Nanobody substitutions against a bacterial thioredoxin family protein

The target is a thioredoxin family protein from bacteria: MSIFNLKKEKSTEKKSTGENVSENINKSNSTSCLSIKILGSGCDKCDDLKNNTDEAIKELNINATVEHVEDLVEIVKYGVMSSPALVVNEKVVSLGRVLKKQEVEEILKKYI

The starting nanobody, numbered sequentially along its chain, is: EVQLVESGGGLVQAGGSLRLSCVASGISIANGHLAWYRQPPGNERDWVATIDNLMILYADSVKGRFTVSRDNAKNTLYLQMNSLEPEDTATYYCWDDDNEIWGQGTLVTVSS

A model of the two together, with the target as the first chain:
């Protein structure tokens, strides 16, 4: 899992230049990590939503995992019958449409 | 015939207000995925606001100043624009994501 890079570059400043010198080779992730799922099977709209979501994550510089869930059995567990769907931290936030990058950004801001 | 027709644009001084309307015909906007976009002169079309049954989203540049709403009885989407700034000068378009149709636009000019 590619997690955490000291990414917000200044937002998680645990390594201040003070006396706290640490080796972070095996450091566990200290920031919250969003779980993002795109639900939908084999569709161009699902790919578009995933791309827009990846771009939003990069622009916001947030720590998140993105999973494209294509298995119908798993999709039905979310109670969703419209694809693509966007799920953030197990909450369905969009159904049956391709959110643009800026729309995804505004949604994800609510979790950070 | 399916169409969206915007109106309510015009010339207004900075600090002023306008309300844009987008009347739909041939389709119902109830439960729809609808958005406002704008295209400043010489620039690309930018997202402004989105409304659907799950959420209302605004671009950062308009939060707190613009309000999107809809009146299902009149089959009309609204954009209330307050505290207008010269940077809000653009042609404003409504977008129906479900049917993938644009309106023809209404011009808003904000003078300083």
């Amino acid at each position: 899992m590619s997690i955490f890079n000291l990414k917000k570059e200044k937002s998680t400043e645990k390594k201040s230049t003070g006396e706290n010198v640490s080796e972070n080779i095996n450091k566990s992730n200290s920031t919250s990590c969003l779980s993002i799922k795109i639900l939908g099977s084999g569709c161009d709209k699902c790919d578009d939503l995933k791309n827009n979501t990846d771009e939003a994550i990069k622009e916001l510089n947030i720590n998140a995992t993105v999973e494209h869930v294509e298995d119908l059995v798993e999709i039905v567990k979310y109670g969703v019958m419209s694809s693509p769907a966007l799920v953030v931290n197990e909450k369905v936030v969009s159904l049956g449409r391709v959110l643009k990058k800026q729309e995804v950004e505004e949604i994800l801001k609510k979790y950070i | 015939e399916v169409q969206l027709v915007e109106s309510g644009g015009g010339l207004v001084q900075a600090g002023g207000s306008l309300r844009l309307s987008c009347v739909a015909s041939g389709i119902s906007i109830a439960n729809g995925h609808l958005a406002w976009y704008r295209q400043p002169p010489g620039n690309e079309r930018d997202w402004v606001a989105t409304i659907d049954n799950l959420m209302i989203l605004y671009a950062d540049s308009v939060k707190g100043r613009f309000t999107v709403s809809r009146d299902n009885a009149k089959n009309t989407l609204y954009l209330q624009m307050n505290s207008l700034e010269p940077e809000d000068t653009a042609t404003y378009y409504c977008w129906d994501d479900d049917n993938e149709i644009w309106g023809q636009g209404t011009l808003v000019t904000v003078s300083s």

All structures and outcomes here come from computation, and no affinity has been measured.

The first design carries T50G and is a far poorer predicted binder than the starting sequence. Thr50, in the nanobody's CDR2, lies against the target's helical Glu103 and hydrogen bonds to it. With glycine, the complex has no reliable modelled arrangement, plausibly because both the hydroxyl and the side-chain packing are gone. The starting design remains the parent sequence.

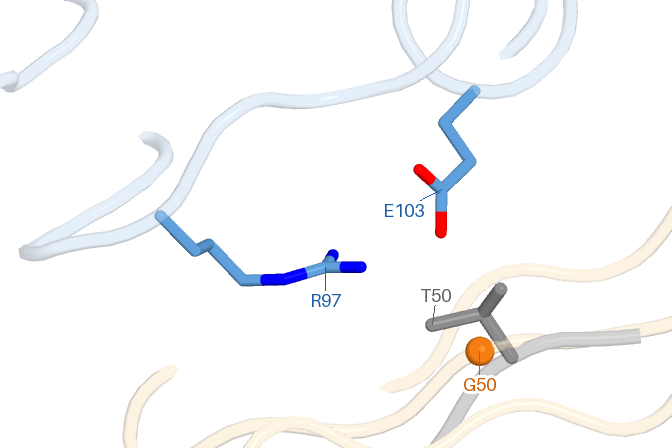
T50G near target Arg97 and Glu103, with the old side chain gray, the new one orange and target residues blue. Each close-up shows one of several predicted models, with close polar atoms joined by dashes; the description keeps to bonds found in a majority of the models.

With H33V, the modelled interface deteriorates. His33 in CDR1 rests against Arg97 in a target loop, whereas the valine design cannot be placed with confidence. A short, branched side chain may be unable to reach the arginine. The substitution is dropped.

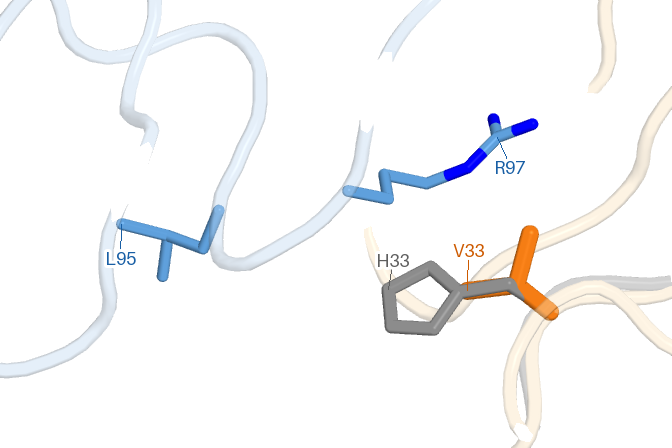
H33V laid onto the parent's pose, with target Leu95 and Arg97.

D52E makes the modelled interaction weaker. Asp52 in CDR2 only grazes the target's Arg97, and the longer glutamate makes similarly faint contact with Arg97 and Val93. Elsewhere, the salt bridge to Arg97 passes from the nanobody's Asp97 to its Asp98, the Asn31 backbone hydrogen bonds to Arg97, and His33 hydrogen bonds to target Glu103. These apparent gains leave the decline unexplained, and Asp52 stays.

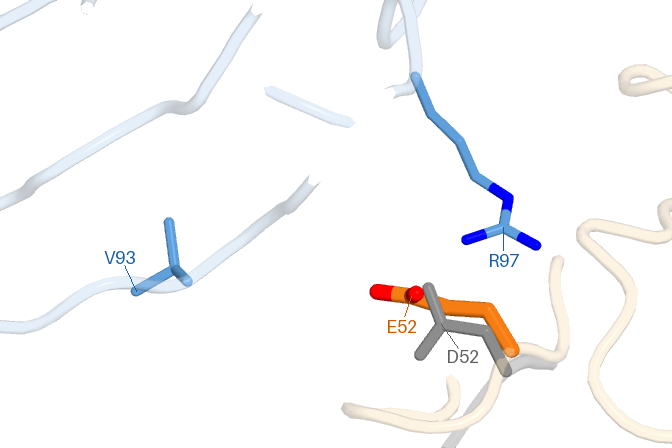
D52E with target Val93 and Arg97.

H33W+Y58N gives a poorer predicted binder. In the parent sequence, His33 meets the target's Arg97 and CDR2 residue Tyr58 brushes its Glu106, but the new design has no dependable pose. Tryptophan could be too bulky, or the tyrosine could help support CDR2. The two effects cannot be separated, and neither substitution is kept.

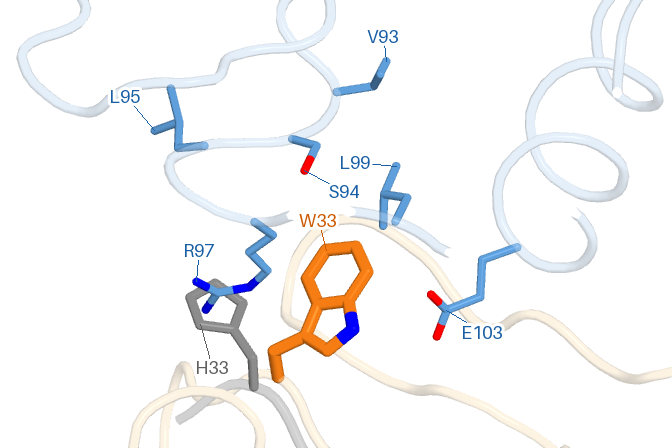
H33W with nearby target residues, including Leu95, Arg97, Leu99 and Glu103.

L54M is next, and the modelled interface improves. Leu54 in CDR2 contacts only Ser94 of a target strand, while methionine lies along Val92, Val93, Ser94 and Leu95. Its longer, unbranched side chain probably follows this largely hydrophobic stretch more closely. This design becomes the parent sequence.

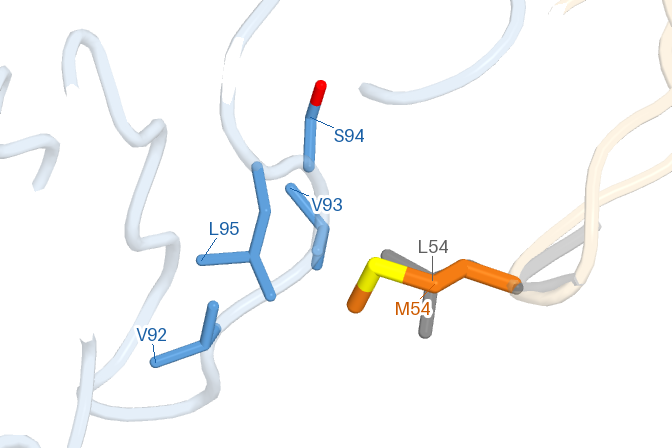
L54M with target Val92, Val93, Ser94 and Leu95.

With N53D+M55F, both in CDR2, the modelled interaction gets stronger. Position 53 has no persistent target contact as either asparagine or aspartate. Met55 sits against the target's Ile107, and phenylalanine keeps that contact while adding Leu99. An aromatic ring covering two hydrophobic side chains is an appealing explanation, but the added charge at 53 may also contribute. Both substitutions join the parent sequence.

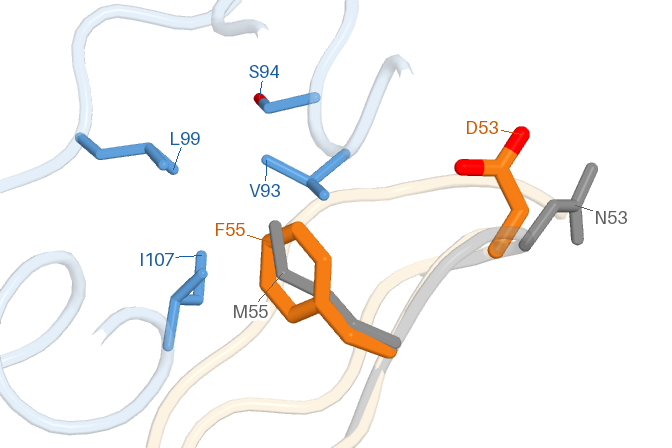
N53D+M55F with target Val93, Ser94, Leu99 and Ile107.

L57Y+Y58N yields a much poorer predicted binder. Leu57 in CDR2 fits against Glu103, Glu106 and Ile107 on a target helix, and Tyr58 makes only glancing contact with Glu106. After the substitutions, no trustworthy pose emerges. A ring at 57 may crowd the helix, although this pair alone cannot assign the loss to either position. The parent sequence is unchanged.

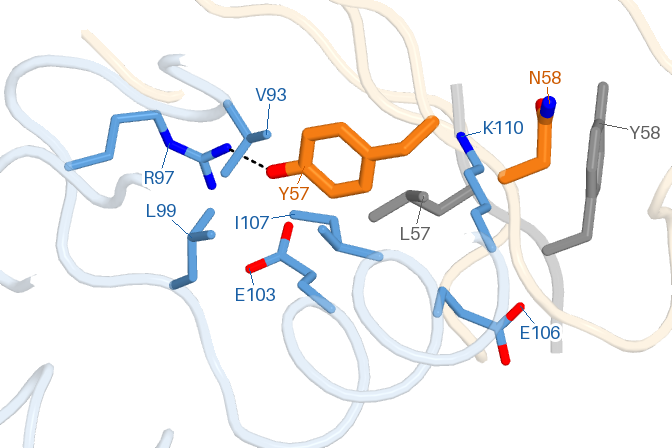
L57Y+Y58N with nearby target residues, including Glu103, Glu106, Ile107 and Lys110.

When L57W is introduced, the modelled interface deteriorates sharply. Leucine's packing against target Glu103, Glu106 and Ile107 gives way to an uncertain placement of the nanobody. Because nothing else is substituted, this points to position 57 itself, where there seems to be too little room for a large, rigid ring system. Leu57 is retained.

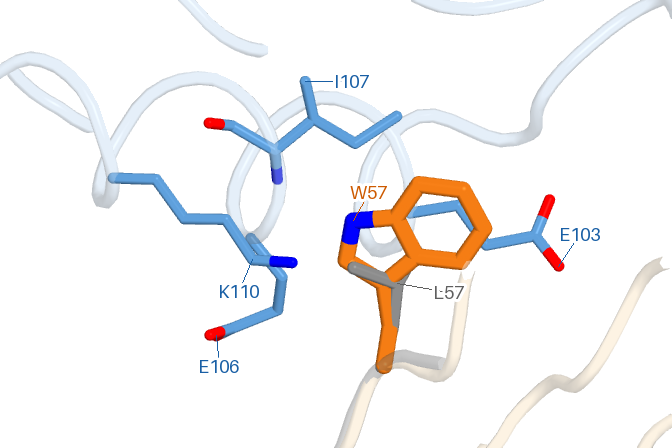
L57W laid onto the parent's pose, with target Glu103, Glu106, Ile107 and Lys110.

T50L makes the modelled interaction far weaker. Threonine both touches and hydrogen bonds to the target's Glu103, while the leucine design has no convincing pose. Leucine would set a larger, nonpolar group beside a carboxylate without offering it a hydrogen bond. Together with the glycine result, this suggests that the site needs a small polar side chain, and Thr50 stays.

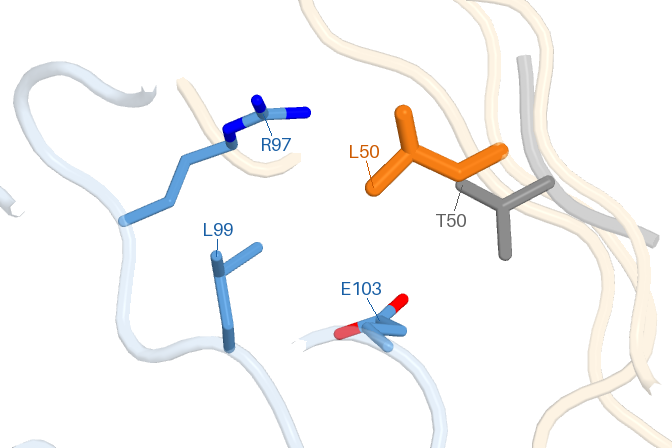
T50L with target Arg97, Leu99 and Glu103.

The F55M+D97H design is a far poorer predicted binder. The restored Met55 touches target Leu99 and Ile107, as phenylalanine does. In CDR3, Asp97 forms a salt bridge with the target's Lys100 in the current parent sequence, and histidine exchanges this for a hydrogen bond to the backbone of target Val98. Losing the charge pair is a plausible cause, but methionine may also cover the hydrophobic patch less well. Neither substitution is adopted.

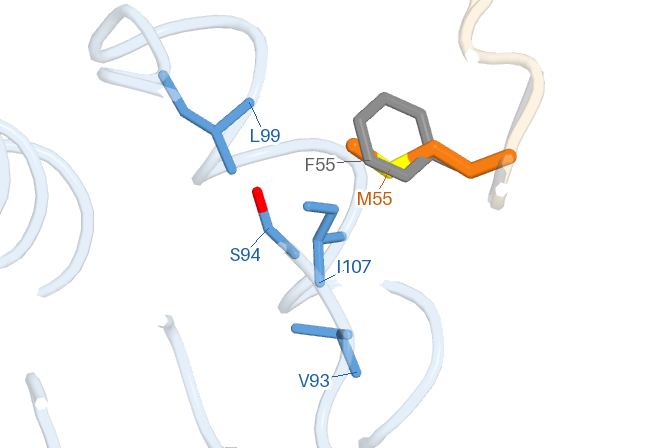
F55M with target Val93, Ser94, Leu99 and Ile107.

L57V leaves the modelled interaction about the same. Valine keeps leucine's contacts with target Glu106 and Ile107 but no longer reaches Glu103. Meanwhile, the nanobody's Asp53 gains a salt bridge with target Arg97, and its Ile56 backbone hydrogen bonds to target Lys110. These gains may offset the lost packing, so a smaller aliphatic residue appears to be tolerated. With no clear advantage to valine, the parent sequence keeps Leu57.

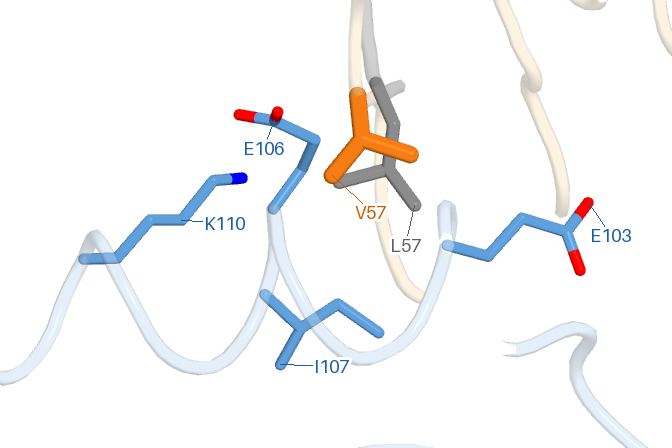
L57V with target Glu103, Glu106, Ile107 and Lys110.

With M54H, the modelled interface deteriorates greatly. Methionine spans the target strand from Val92 to Leu95, but histidine touches only Leu95. A rigid, polar ring is probably ill suited to this surface. Of the residues tried here, only methionine extends along the strand, and it is retained.

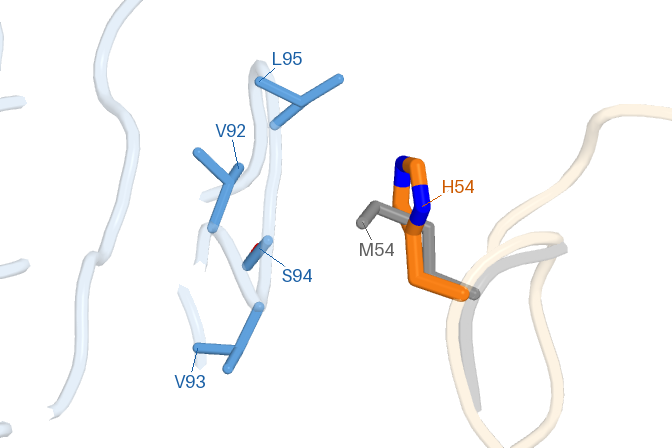
M54H with target Val92, Val93, Ser94 and Leu95.

H33M produces a better predicted binder. In the parent sequence, His33 rests on the target's Arg97 and by now also hydrogen bonds to Glu103. Methionine gives up that bond, keeps Arg97 and adds contact with Leu99. The extra nonpolar packing seems to outweigh the lost bond, and a long, flexible side chain may reach where valine cannot. The substitution is carried into the parent sequence.

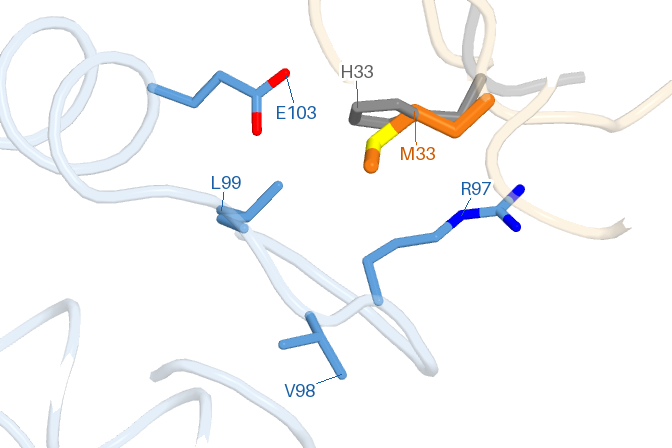
H33M with target Arg97, Val98, Leu99 and Glu103.

For G32M+D97P, the modelled interaction gets much weaker. Gly32 in CDR1 lies at the fringe of the target's Arg97, and the nanobody's Asp97 pairs with target Lys100. The substituted design has no well-defined pose. Proline removes the charge and restricts the CDR3 backbone, while methionine adds bulk where there was no side chain. Either could be responsible, and both are discarded.

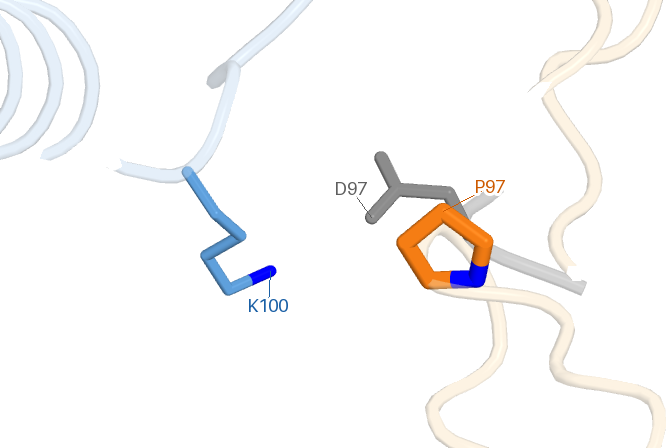
D97P laid onto the parent's pose, with target Lys100.

G32W results in a poorer predicted binder. Despite its size, tryptophan only skims the target's Arg97, just as glycine does. The contacts do not account for the decline, though CDR1 may depend on glycine's backbone freedom. Gly32 remains in the parent sequence.

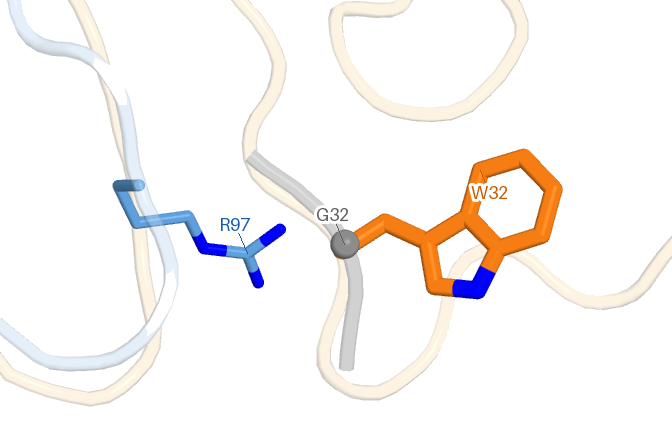
G32W with target Arg97.

With L57Y alone, the modelled interface deteriorates severely. Leucine lies against target Glu103, Glu106 and Ile107, whereas the tyrosine design cannot be positioned reliably. Tyrosine is therefore enough to cause a large loss without Y58N. Like tryptophan, it probably exceeds the space beside the helix, and it is not kept.

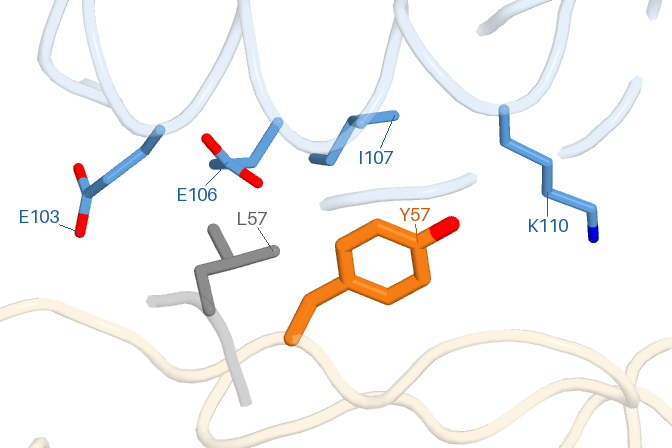
L57Y with target Glu103, Glu106, Ile107 and Lys110.

The best design overall carries H33M+N53D+L54M+M55F. It is a far better predicted binder than the starting nanobody, and its interface is modelled with confidence. Its sequence is: EVQLVESGGGLVQAGGSLRLSCVASGISIANGMLAWYRQPPGNERDWVATIDDMFILYADSVKGRFTVSRDNAKNTLYLQMNSLEPEDTATYYCWDDDNEIWGQGTLVTVSS

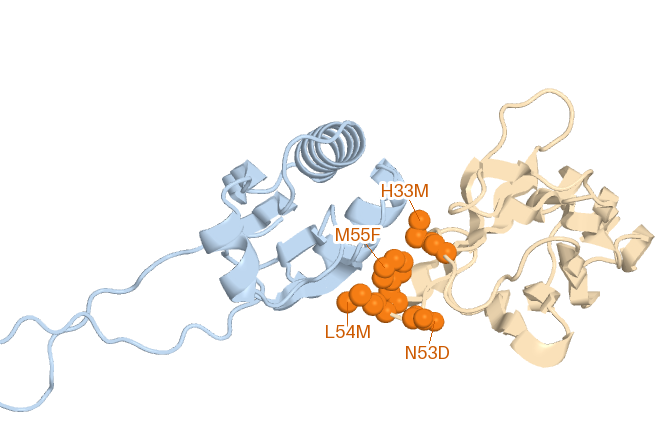
The whole final complex, with the target pale blue, the nanobody pale orange and the side chains that differ from the start as orange spheres.

Against this target, the predictions favor hydrophobic side chains that can reach its strand and adjoining loop. Flexible methionines suit nanobody position 54, along target Val92 to Leu95, and position 33, against target Arg97 and Leu99. Phe55 contacts target Ser94 and Leu99 in the final model, although its benefit is never separated from that of Asp53. At the target helix, the predictions favor compact residues: a small hydrogen-bond donor, threonine, at 50 for Glu103, and leucine or valine at 57 against Glu106 and Ile107. Framework Trp47, never varied, also lies against target Gln102, Glu103 and Glu106.

Complementary charges surround this packing. The nanobody's Asp52 and Asp98 pair with target Arg97, which also hydrogen bonds to the Asn31 backbone, and its Asp97 pairs with target Lys100. Framework Asp60 and Lys63 bridge to target Lys109 and Glu106 respectively, though each also sits near a like charge. The predictions argue against large aromatic residues at 57, glycine or leucine at 50, histidine at 54, valine at 33, tryptophan at 32 and glutamate at 52. They also favor keeping the nanobody's Asp97, with less certainty, since it is only ever replaced alongside another substitution.